Researcher: The target is a lipocalin-like domain-containing protein from Lewinellaceae, possibly just one domain of it.

Target sequence: MRTIFSATGLLLLCFLVSCQGDPQPSETAPAELSLEEAMLGTWETIEIEVHSPTYQGGDTAVHQLIKEADWGRVYGVQPSRTVFTPDGKLKRTHKLSDGQMAGVINGLWKVTETDSLFIIEPEVTYTYAPLMEEQRLTLRGVVDYDFDGEKDDEYRSVMRLVSRTSN

Starting minibinder, 83 residues: NEEEEQIEKDAKKILKKMKKDPRLFKQLKDIAKLYKKKVPKKDGESDDEWYLRIIKYVLKEPDPAPAGAIPVYVILLNVLNLQ

In silico complex, binder last:
């Protein structure tokens, strides 16, 4: 027996203790981080992309791409930072280019059994499909980006790991 | 009251600054597109009057932003603090 999954472990510990034998450590390479574990730390937003369908009364769909070089030059801000902590809390910070704090948002985060990511903030809950590629986290979801009360805007955010805070 | 007077004062400064700089004016027009439903332009209202109402709305009722996006309030705060 080389590995023990969470569901198997629950049954195994209670039921098979009388059969004896501690679970054997894995022989494979060091365990890869779960999605939840890999998300822990400080992340910096590289880019976002939004595809909005034709807005009410608008003639064309809106497509917006904000790249890393645009944060400072176009918007006068540093890239936003998001910290995911083990207690299921997150903190987003927004700073102006000169380092002045411009906003702090505290929220909650949860990865579901189907690998969806919920981010819960004071007035809104976001559902994302996360894609973790080592030190890059891509969040895709459908949001209300244009404030029309409908979640009909396709949203993509790409973040880069700045530091691990798993401790 | 004093809060509403400060919001009016700040919004007028923001509008003035955004109109002076073509890059900031483009941002203002993009913001107005986002707020068309929440703060629709009234019959007979000038664009400047409409933009002012939008800026005041954002300063009073900041909206959330999805992960990684910059809240519009932060964009306006940056403009207010420019030189």
């Amino acid at each position: 027996m080389r590995t023990i999954f969470s569901a198997t472990g629950l049954l195994l510990l209670c039921f098979l203790v009388s059969c004896q034998g501690d679970p054997q450590p894995s022989e494979t390479a060091p365990a890869e981080l779960s999605l939840e574990e890999a998300m822990l730390g400080t992340w910096e937003t590289i880019e976002i992309e939004v595809h909005s369908p034709t807005y009410q009364g608008g003639d064309t769909a809106v497509h917006q791409l904000i790249k890393e070089a645009d944060w400072g030059r176009v918007y006068g801000v540093q890239p936003s930072r998001t910290v995911f902590t083990p207690d299921g809390k997150l903190k987003r910070t927004h700073k102006l280019s000169d380092g002045q704090m411009a906003g702090v948002i505290n929220g909650l985060w949860k990865v579901t059994e189907t690998d969806s990511l919920f981010i819960i903030e004071p007035e809104v809950t976001y559902t994302y499909a996360p894609l973790m590629e080592e030190q890059r986290l891509t969040l895709r979801g459908v949001v209300d980006y244009d404030f029309d009360g409908e979640k009909d805007d396709e949203y993509r955010s790409v973040m880069r790991l700045v530091s691990r805070t798993s401790n | 009251n004093e809060e509403e007077e400060q919001i009016e004062k700040d919004a007028k400064k923001i509008l003035k600054k955004m109109k002076k700089d073509p890059r900031l004016f483009k941002q203002l027009k993009d913001i107005a597109k986002l707020y068309k439903k929440k703060v629709p332009k009234k019959d007979g209202e000038s664009d400047d009057e409409w933009y002012l109402r939008i800026i005041k709305y954002v300063l009073k009722e900041p909206d959330p932003a999805p992960a990684g996006a910059i809240p519009v309030y932060v964009i306006l705060l940056n403009v207010l603090n420019l030189q």

Where is the site?

Modeller: It spans target strands bearing Arg92, His94, Tyr126 and Tyr155, a helix around Tyr75, and a loop around Phe147. The binder meets it with helices 2 and 4 and the loop preceding helix 4. All structures and binding outcomes here are computed predictions, not measurements.

Researcher: Each mutant is built on and compared with the best so far, the working design. Would p.Arg23Asn/p.Tyr57Lys/p.Ala69Gly mature the starting design's affinity?

Modeller: Yes, predicted affinity improves, and this becomes the working design. Binder positions 23 and 57, in helices 2 and 3, have no lasting target contact before or after. In the loop, Gly69 gives up alanine's packing against target Tyr155 but keeps the backbone hydrogen bond to it. The contacts don't explain the gain.

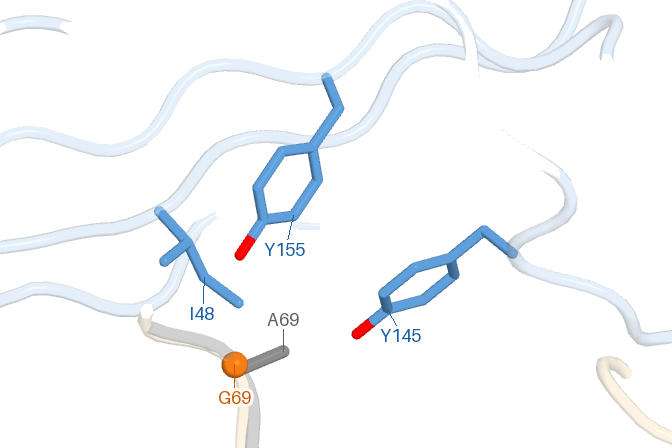
The p.Ala69Gly change near target Ile48, Tyr145 and Tyr155, with the old side chain gray, the new residue orange and target residues blue. Throughout, dashed lines are the polar contacts of just the one model drawn; some don't hold up in repeat predictions, and the text doesn't count them.

Researcher: Were the binder to carry p.Lys37Gly/p.Gly68Pro/p.Ile70His, how would it fare?

Modeller: Likely far worse, with no reliable placement on the target. Binder Lys37, in helix 2, loses the charge that pairs with target Asp148, and polar histidine replaces the loop isoleucine against target Trp71, Tyr75 and Val77. Proline may also constrain the loop at 68. Any of these could be responsible.

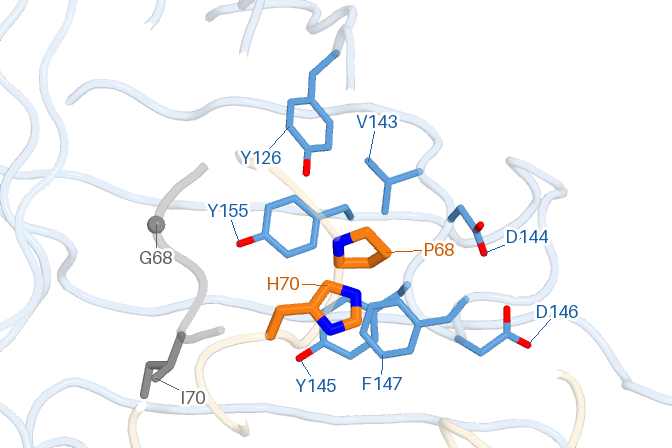
The p.Gly68Pro/p.Ile70His changes laid onto the earlier design's pose, with target Tyr126, Tyr145 and Tyr155.

Researcher: Would swapping the working design for the p.Val74Ile mutant improve our hit?

Modeller: No, it is predicted to be a lateral move, so valine stays. Either side chain reaches from helix 4 to target His94 and Ala102, suggesting that the extra carbon fits but adds little.

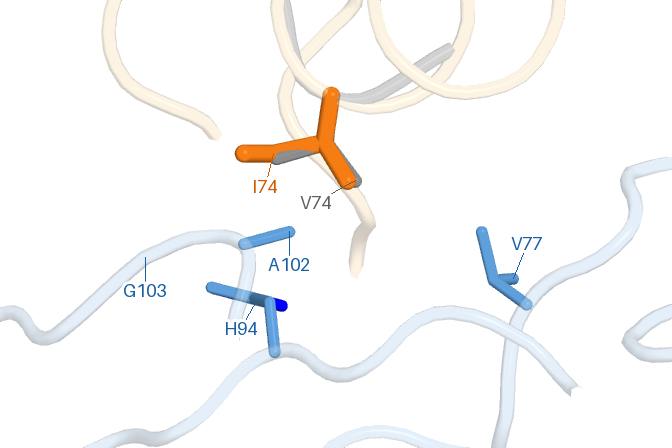
The p.Val74Ile change beside target Val77, His94 and Ala102.

Researcher: Does p.Gln27Glu strengthen the binder's hold?

Modeller: No, predicted binding gets much weaker. Binder Gln27, in helix 2, rests against target Tyr75 and hydrogen-bonds to the backbone of target Val74. Glutamate keeps the packing but loses the bond, probably because its carboxylate cannot donate a hydrogen as the amide does.

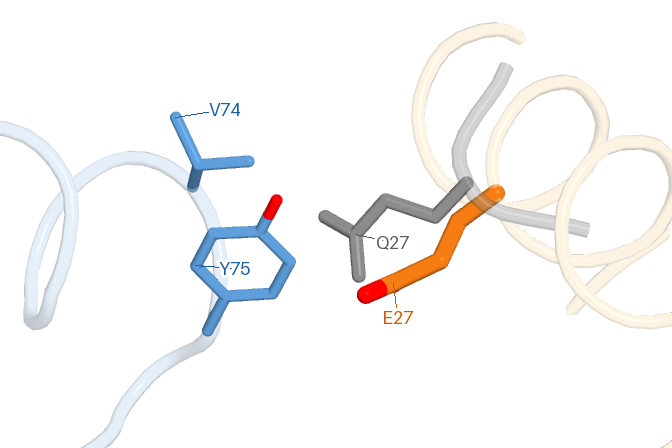
The p.Gln27Glu change beside target Val74 and Tyr75.

Researcher: Would p.Lys37Ile/p.Val58Ile/p.Gly69Ser count as affinity-maturing?

Modeller: No, it erodes predicted affinity. Binder Ile37 touches target Gln56 and Asp148 but cannot form lysine's salt bridge, and Ser69 loses the backbone bond to target Tyr155. Position 58, in helix 3, stays off the interface. New backbone bonds from helix 2 to target Gln56 apparently do not compensate.

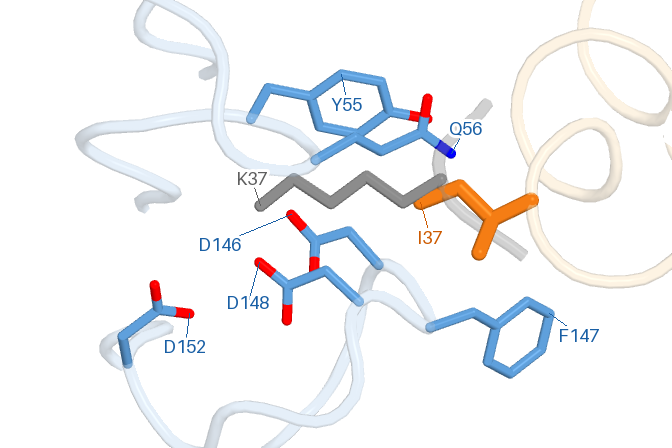
The p.Lys37Ile change near target Tyr55, Gln56 and Asp148.

Researcher: How would p.Gln27Phe fare against the working design?

Modeller: Likely far worse. The ring lies against target Tyr75 but cannot hydrogen-bond to target Val74, and binder Lys37 loses its salt bridge too. Together with the glutamate mutant, this suggests that position 27 needs a hydrogen-bond donor as well as packing.

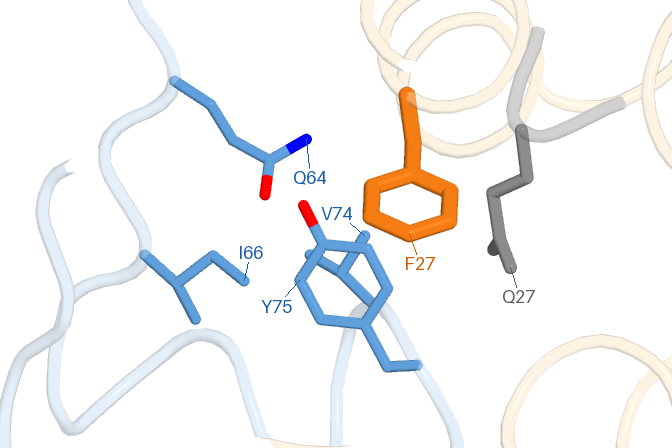
The p.Gln27Phe change near target Ile66, Val74 and Tyr75.

Researcher: Would moving to p.Tyr73Ile improve our hit?

Modeller: No, it is a large predicted setback. Binder Tyr73, in helix 4, only grazes target Ala102, and isoleucine makes no lasting contact. Yet helix 2 loses contacts with target Tyr145, Phe147 and Asp148, so the tyrosine may support the binder's own shape.

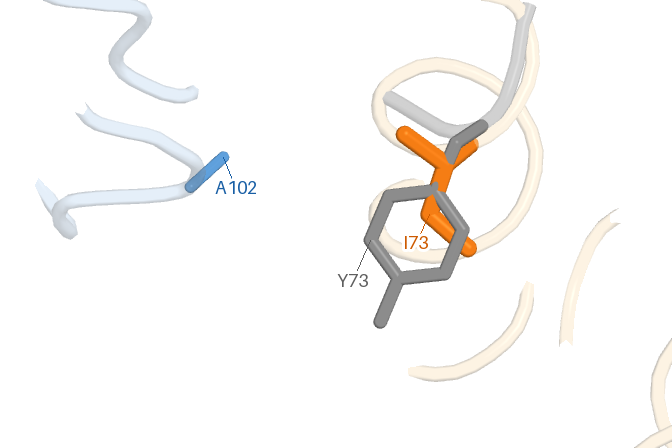
The p.Tyr73Ile change near target Ala102.

Researcher: Does p.Lys38Arg/p.Asn81Asp tighten binding?

Modeller: No, modelled binding weakens. In helix 2, Arg38 keeps lysine's contact with target Phe147 and adds a hydrogen bond to its backbone. In helix 4, Asn81 only brushes the target, whereas Asp81 meets target Leu96 and puts negative charge near target Asp98. That repulsion may contribute, though neither change is isolated.

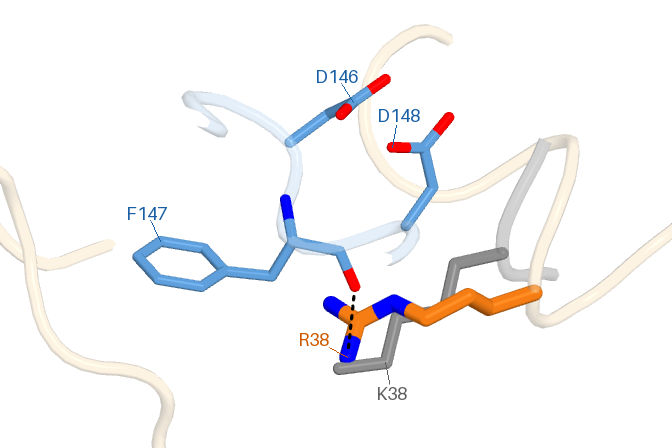
The p.Lys38Arg change beside target Asp146, Phe147 and Asp148.

Researcher: Would p.Ala65Glu/p.Gly69Glu mature affinity?

Modeller: No, predicted affinity falls sharply. Loop position 65 keeps its backbone bonds to target Arg92 and Tyr126, but Glu69 trades glycine's bond to target Tyr155 for contact with target Ile48 and Tyr145. Binder Pro66 and Ala67 also lose contacts, suggesting that larger, charged side chains displace the loop.

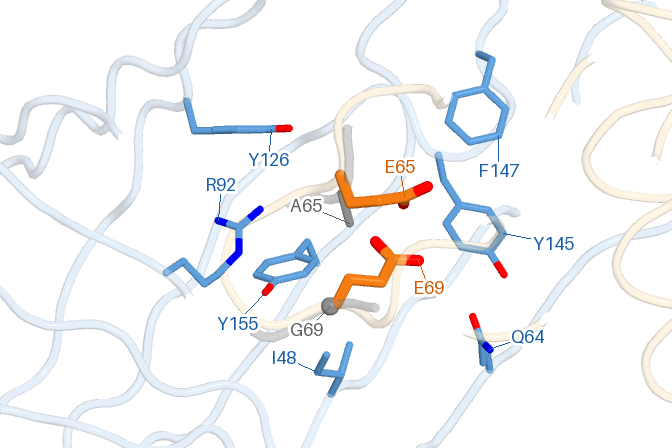
The p.Ala65Glu/p.Gly69Glu changes among target Ile48, Arg92, Tyr126 and Tyr155.

Researcher: Were the binder to carry p.Leu34Tyr/p.Asn78Tyr, how would it compare?

Modeller: Likely far worse, and its bound arrangement is uncertain. In the working design, Leu34 of helix 2 sits against target Tyr145, and Asn78 of helix 4 bonds to the backbone of target Tyr75. A bulky ring might crowd either spot.

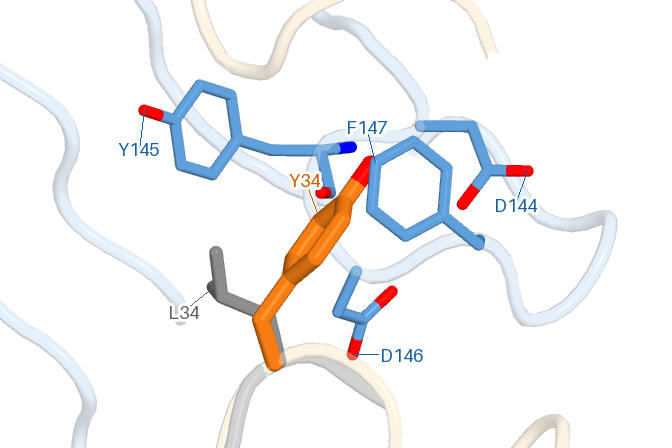
The p.Leu34Tyr change laid onto the earlier design's pose, near target Tyr145 and Phe147.

Researcher: Would switching to p.Gln27Arg/p.Asp63His/p.Pro66Phe give us a better hit?

Modeller: No, a major setback is expected. Binder Arg27 preserves the bond to target Val74, so suspicion falls on the loop. There, His63 loses aspartate's contact with target Phe147. Binder Pro66 nestles among target Tyr126, Val143, Tyr145 and Tyr155, whereas phenylalanine retains only Tyr145, and neighbouring backbone bonds disappear. Proline's compact, rigid ring may be what shapes this stretch.

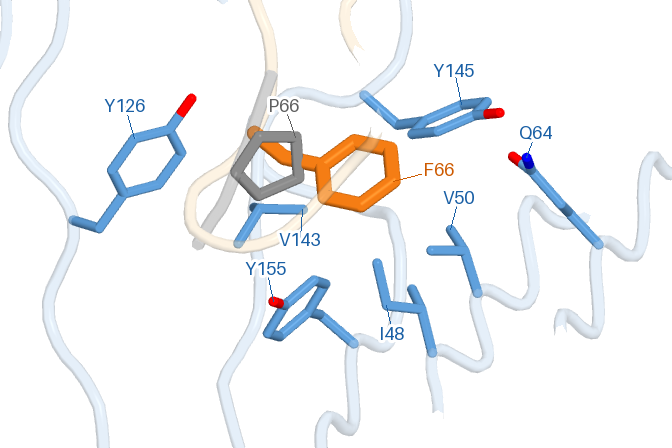
The p.Pro66Phe change among target Tyr126, Val143, Tyr145 and Tyr155.

Researcher: Does p.Asp63Phe/p.Val74Met/p.Ile75Gly strengthen the binder's grip?

Modeller: No, predicted binding is far weaker, and no dependable complex emerges. The replaced residues all touch the target: Asp63 at Phe147, Val74 at His94 and Ala102, and Ile75 at Tyr75. Glycine removes a hydrophobic side chain and could loosen helix 4, but the effects cannot be separated.

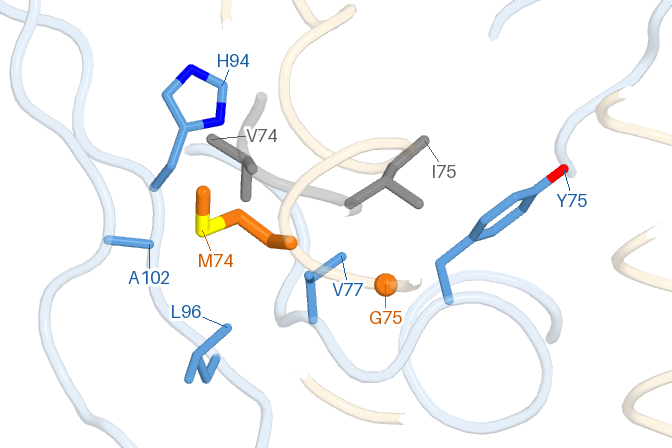
The p.Val74Met/p.Ile75Gly changes with target Tyr75, His94 and Ala102.

Researcher: Would p.Pro64Ile/p.Asn78Asp be considered affinity-maturing?

Modeller: No, it greatly erodes computed affinity. Binder loop position 64 shifts from target Val124 to Ile105. Binder Asp78 loses asparagine's bond to the backbone of target Tyr75, plausibly because its side chain lacks a donor. Losing proline's stiffness may matter as well.

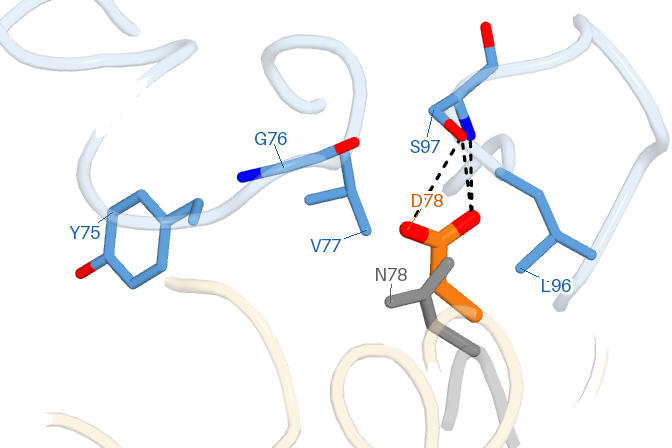
The p.Asn78Asp change near target Tyr75, Gly76 and Leu96.

Researcher: How would the binder fare carrying p.Ala67Glu?

Modeller: Likely better, and this becomes the working design. Glutamate keeps alanine's backbone bonds to target Tyr128, Tyr155 and Ser157. Reaching out from the loop, it adds a salt bridge to target Arg92, a hydrogen bond to target Thr82, and packing against target Ile119, Leu139 and Met159. These seem to outweigh the nearby negative charge of target Glu121 and the loss of backbone bonds from binder Ala65 and Pro66 to Arg92.

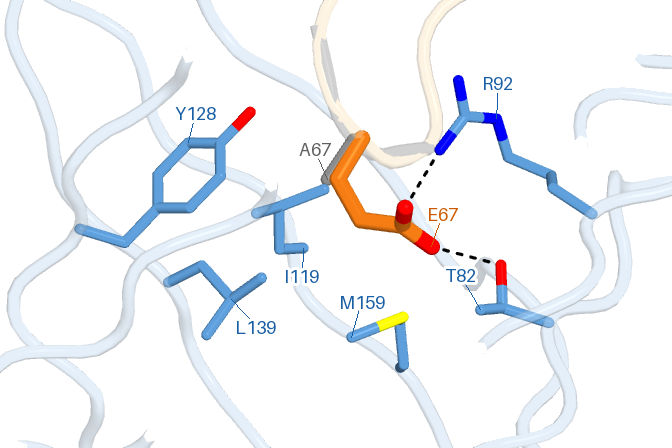
The p.Ala67Glu change among target Thr82, Arg92, Ile119 and Tyr128.

Researcher: Would adopting p.Ala65Leu improve our hit?

Modeller: No, the prediction is a large setback. Leucine keeps the backbone bond to target Tyr126 and gains contact with target Phe147, but binder Glu67 and Gly69 lose backbone bonds to target Ser157 and Tyr155, respectively. Extra bulk at 65 may pull the loop out of position.

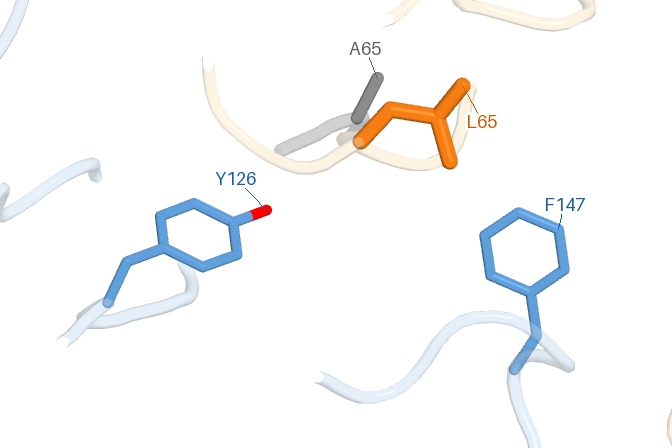
The p.Ala65Leu change beside target Tyr126 and Phe147.

Researcher: Does p.Asp63Asn make the binder hold on more strongly?

Modeller: No, predicted binding weakens. Both residues touch target Phe147, so the local contact doesn't explain it. Elsewhere, binder Lys38 leaves that ring and Glu67 leaves target Thr82, while the loop's backbone bonds to target Arg92 return.

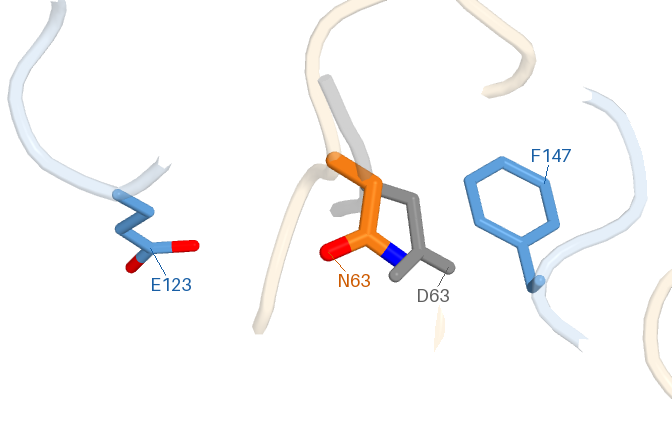
The p.Asp63Asn change near target Glu123 and Phe147.

Researcher: Would p.Ala11Gly/p.Ile70Val mature affinity?

Modeller: Yes, predicted affinity rises, and both changes join the working design. Position 11, in helix 1, stays off the interface. The smaller Val70 keeps isoleucine's contacts with target Trp71 and Tyr75 and adds target Val77. Binder Asn23 and Gln27 now bond to the backbone of target Arg73, although Glu67 loses target Thr82. Valine may let the binder settle differently, but neither change can be credited alone.

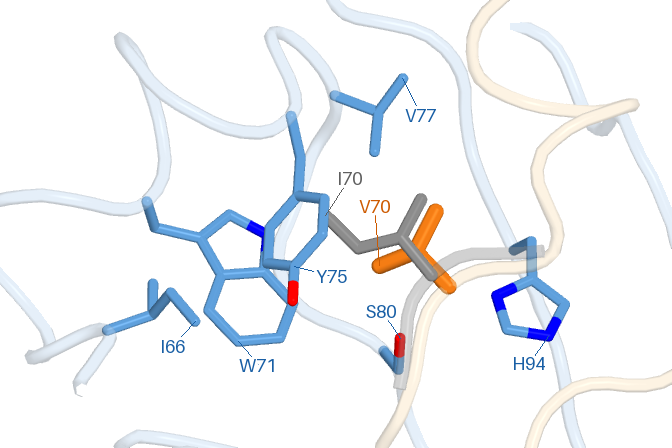
The p.Ile70Val change among target Trp71, Tyr75 and Val77.

Researcher: Were the binder to carry p.Ala65Trp/p.Leu77Asn, how would it do?

Modeller: Likely far worse. Binder Trp65 keeps the backbone bonds alanine now makes to target Arg92 and Tyr126, and adds contact with target Phe147. In helix 4, Asn77 loses leucine's light touch on target Leu96 and Ala102. The bonds to target Arg73 also vanish. Bulk at 65 is again a plausible cause, though position 77 may contribute.

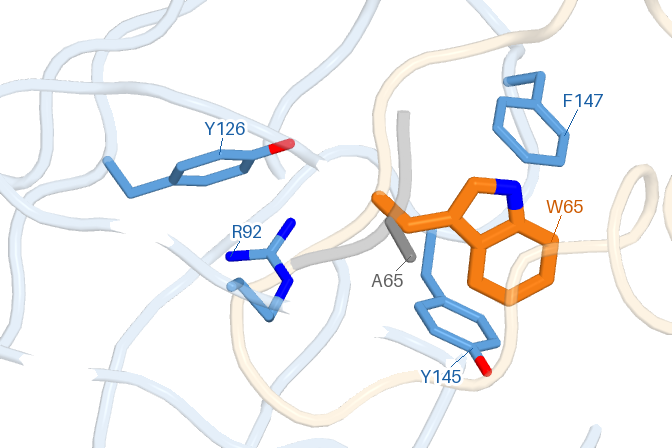
The p.Ala65Trp change near target Arg92, Tyr126 and Phe147.

Researcher: Which design comes out best overall?

Modeller: The one carrying p.Ala11Gly/p.Arg23Asn/p.Tyr57Lys/p.Ala67Glu/p.Ala69Gly/p.Ile70Val. It is predicted to bind far better than the start, with a confidently modelled interface.

Final sequence: NEEEEQIEKDGKKILKKMKKDPNLFKQLKDIAKLYKKKVPKKDGESDDEWYLRIIKKVLKEPDPAPEGGVPVYVILLNVLNLQ

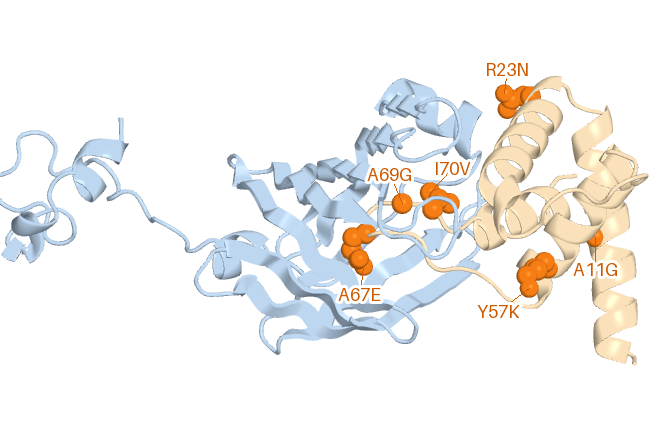
The whole final complex, with the target pale blue, the binder pale orange and side chains that differ from the start as orange spheres.

Researcher: What does this target want from a binder?

Modeller: The predictions favor a closely fitted loop whose backbone hydrogen-bonds to the target's strands. That means a small alanine at 65, proline at 66 among the target's tyrosines, and glycines at 68 and 69. Position 67 has room for glutamate to pair with target Arg92, the only gain traced to a single change.

Around that loop, they favor aliphatic side chains at binder positions 70, 74 and 75, facing target Trp71, Tyr75, Val77 and His94, with valine or isoleucine serving at 74. Binder Gln27 and Asn78 supply amides that bond to the target's backbone. Binder Leu34, Lys37, Lys38 and Asp63 meet the target loop around Phe147, where Lys37 complements the acidic residues.

They argue against bulk at 65, losing the donor at 27, and replacing Tyr73 merely because it makes little contact. Less certainly, since these come from combined changes, they also disfavor larger residues at 69 and acidic ones at 78 or 81.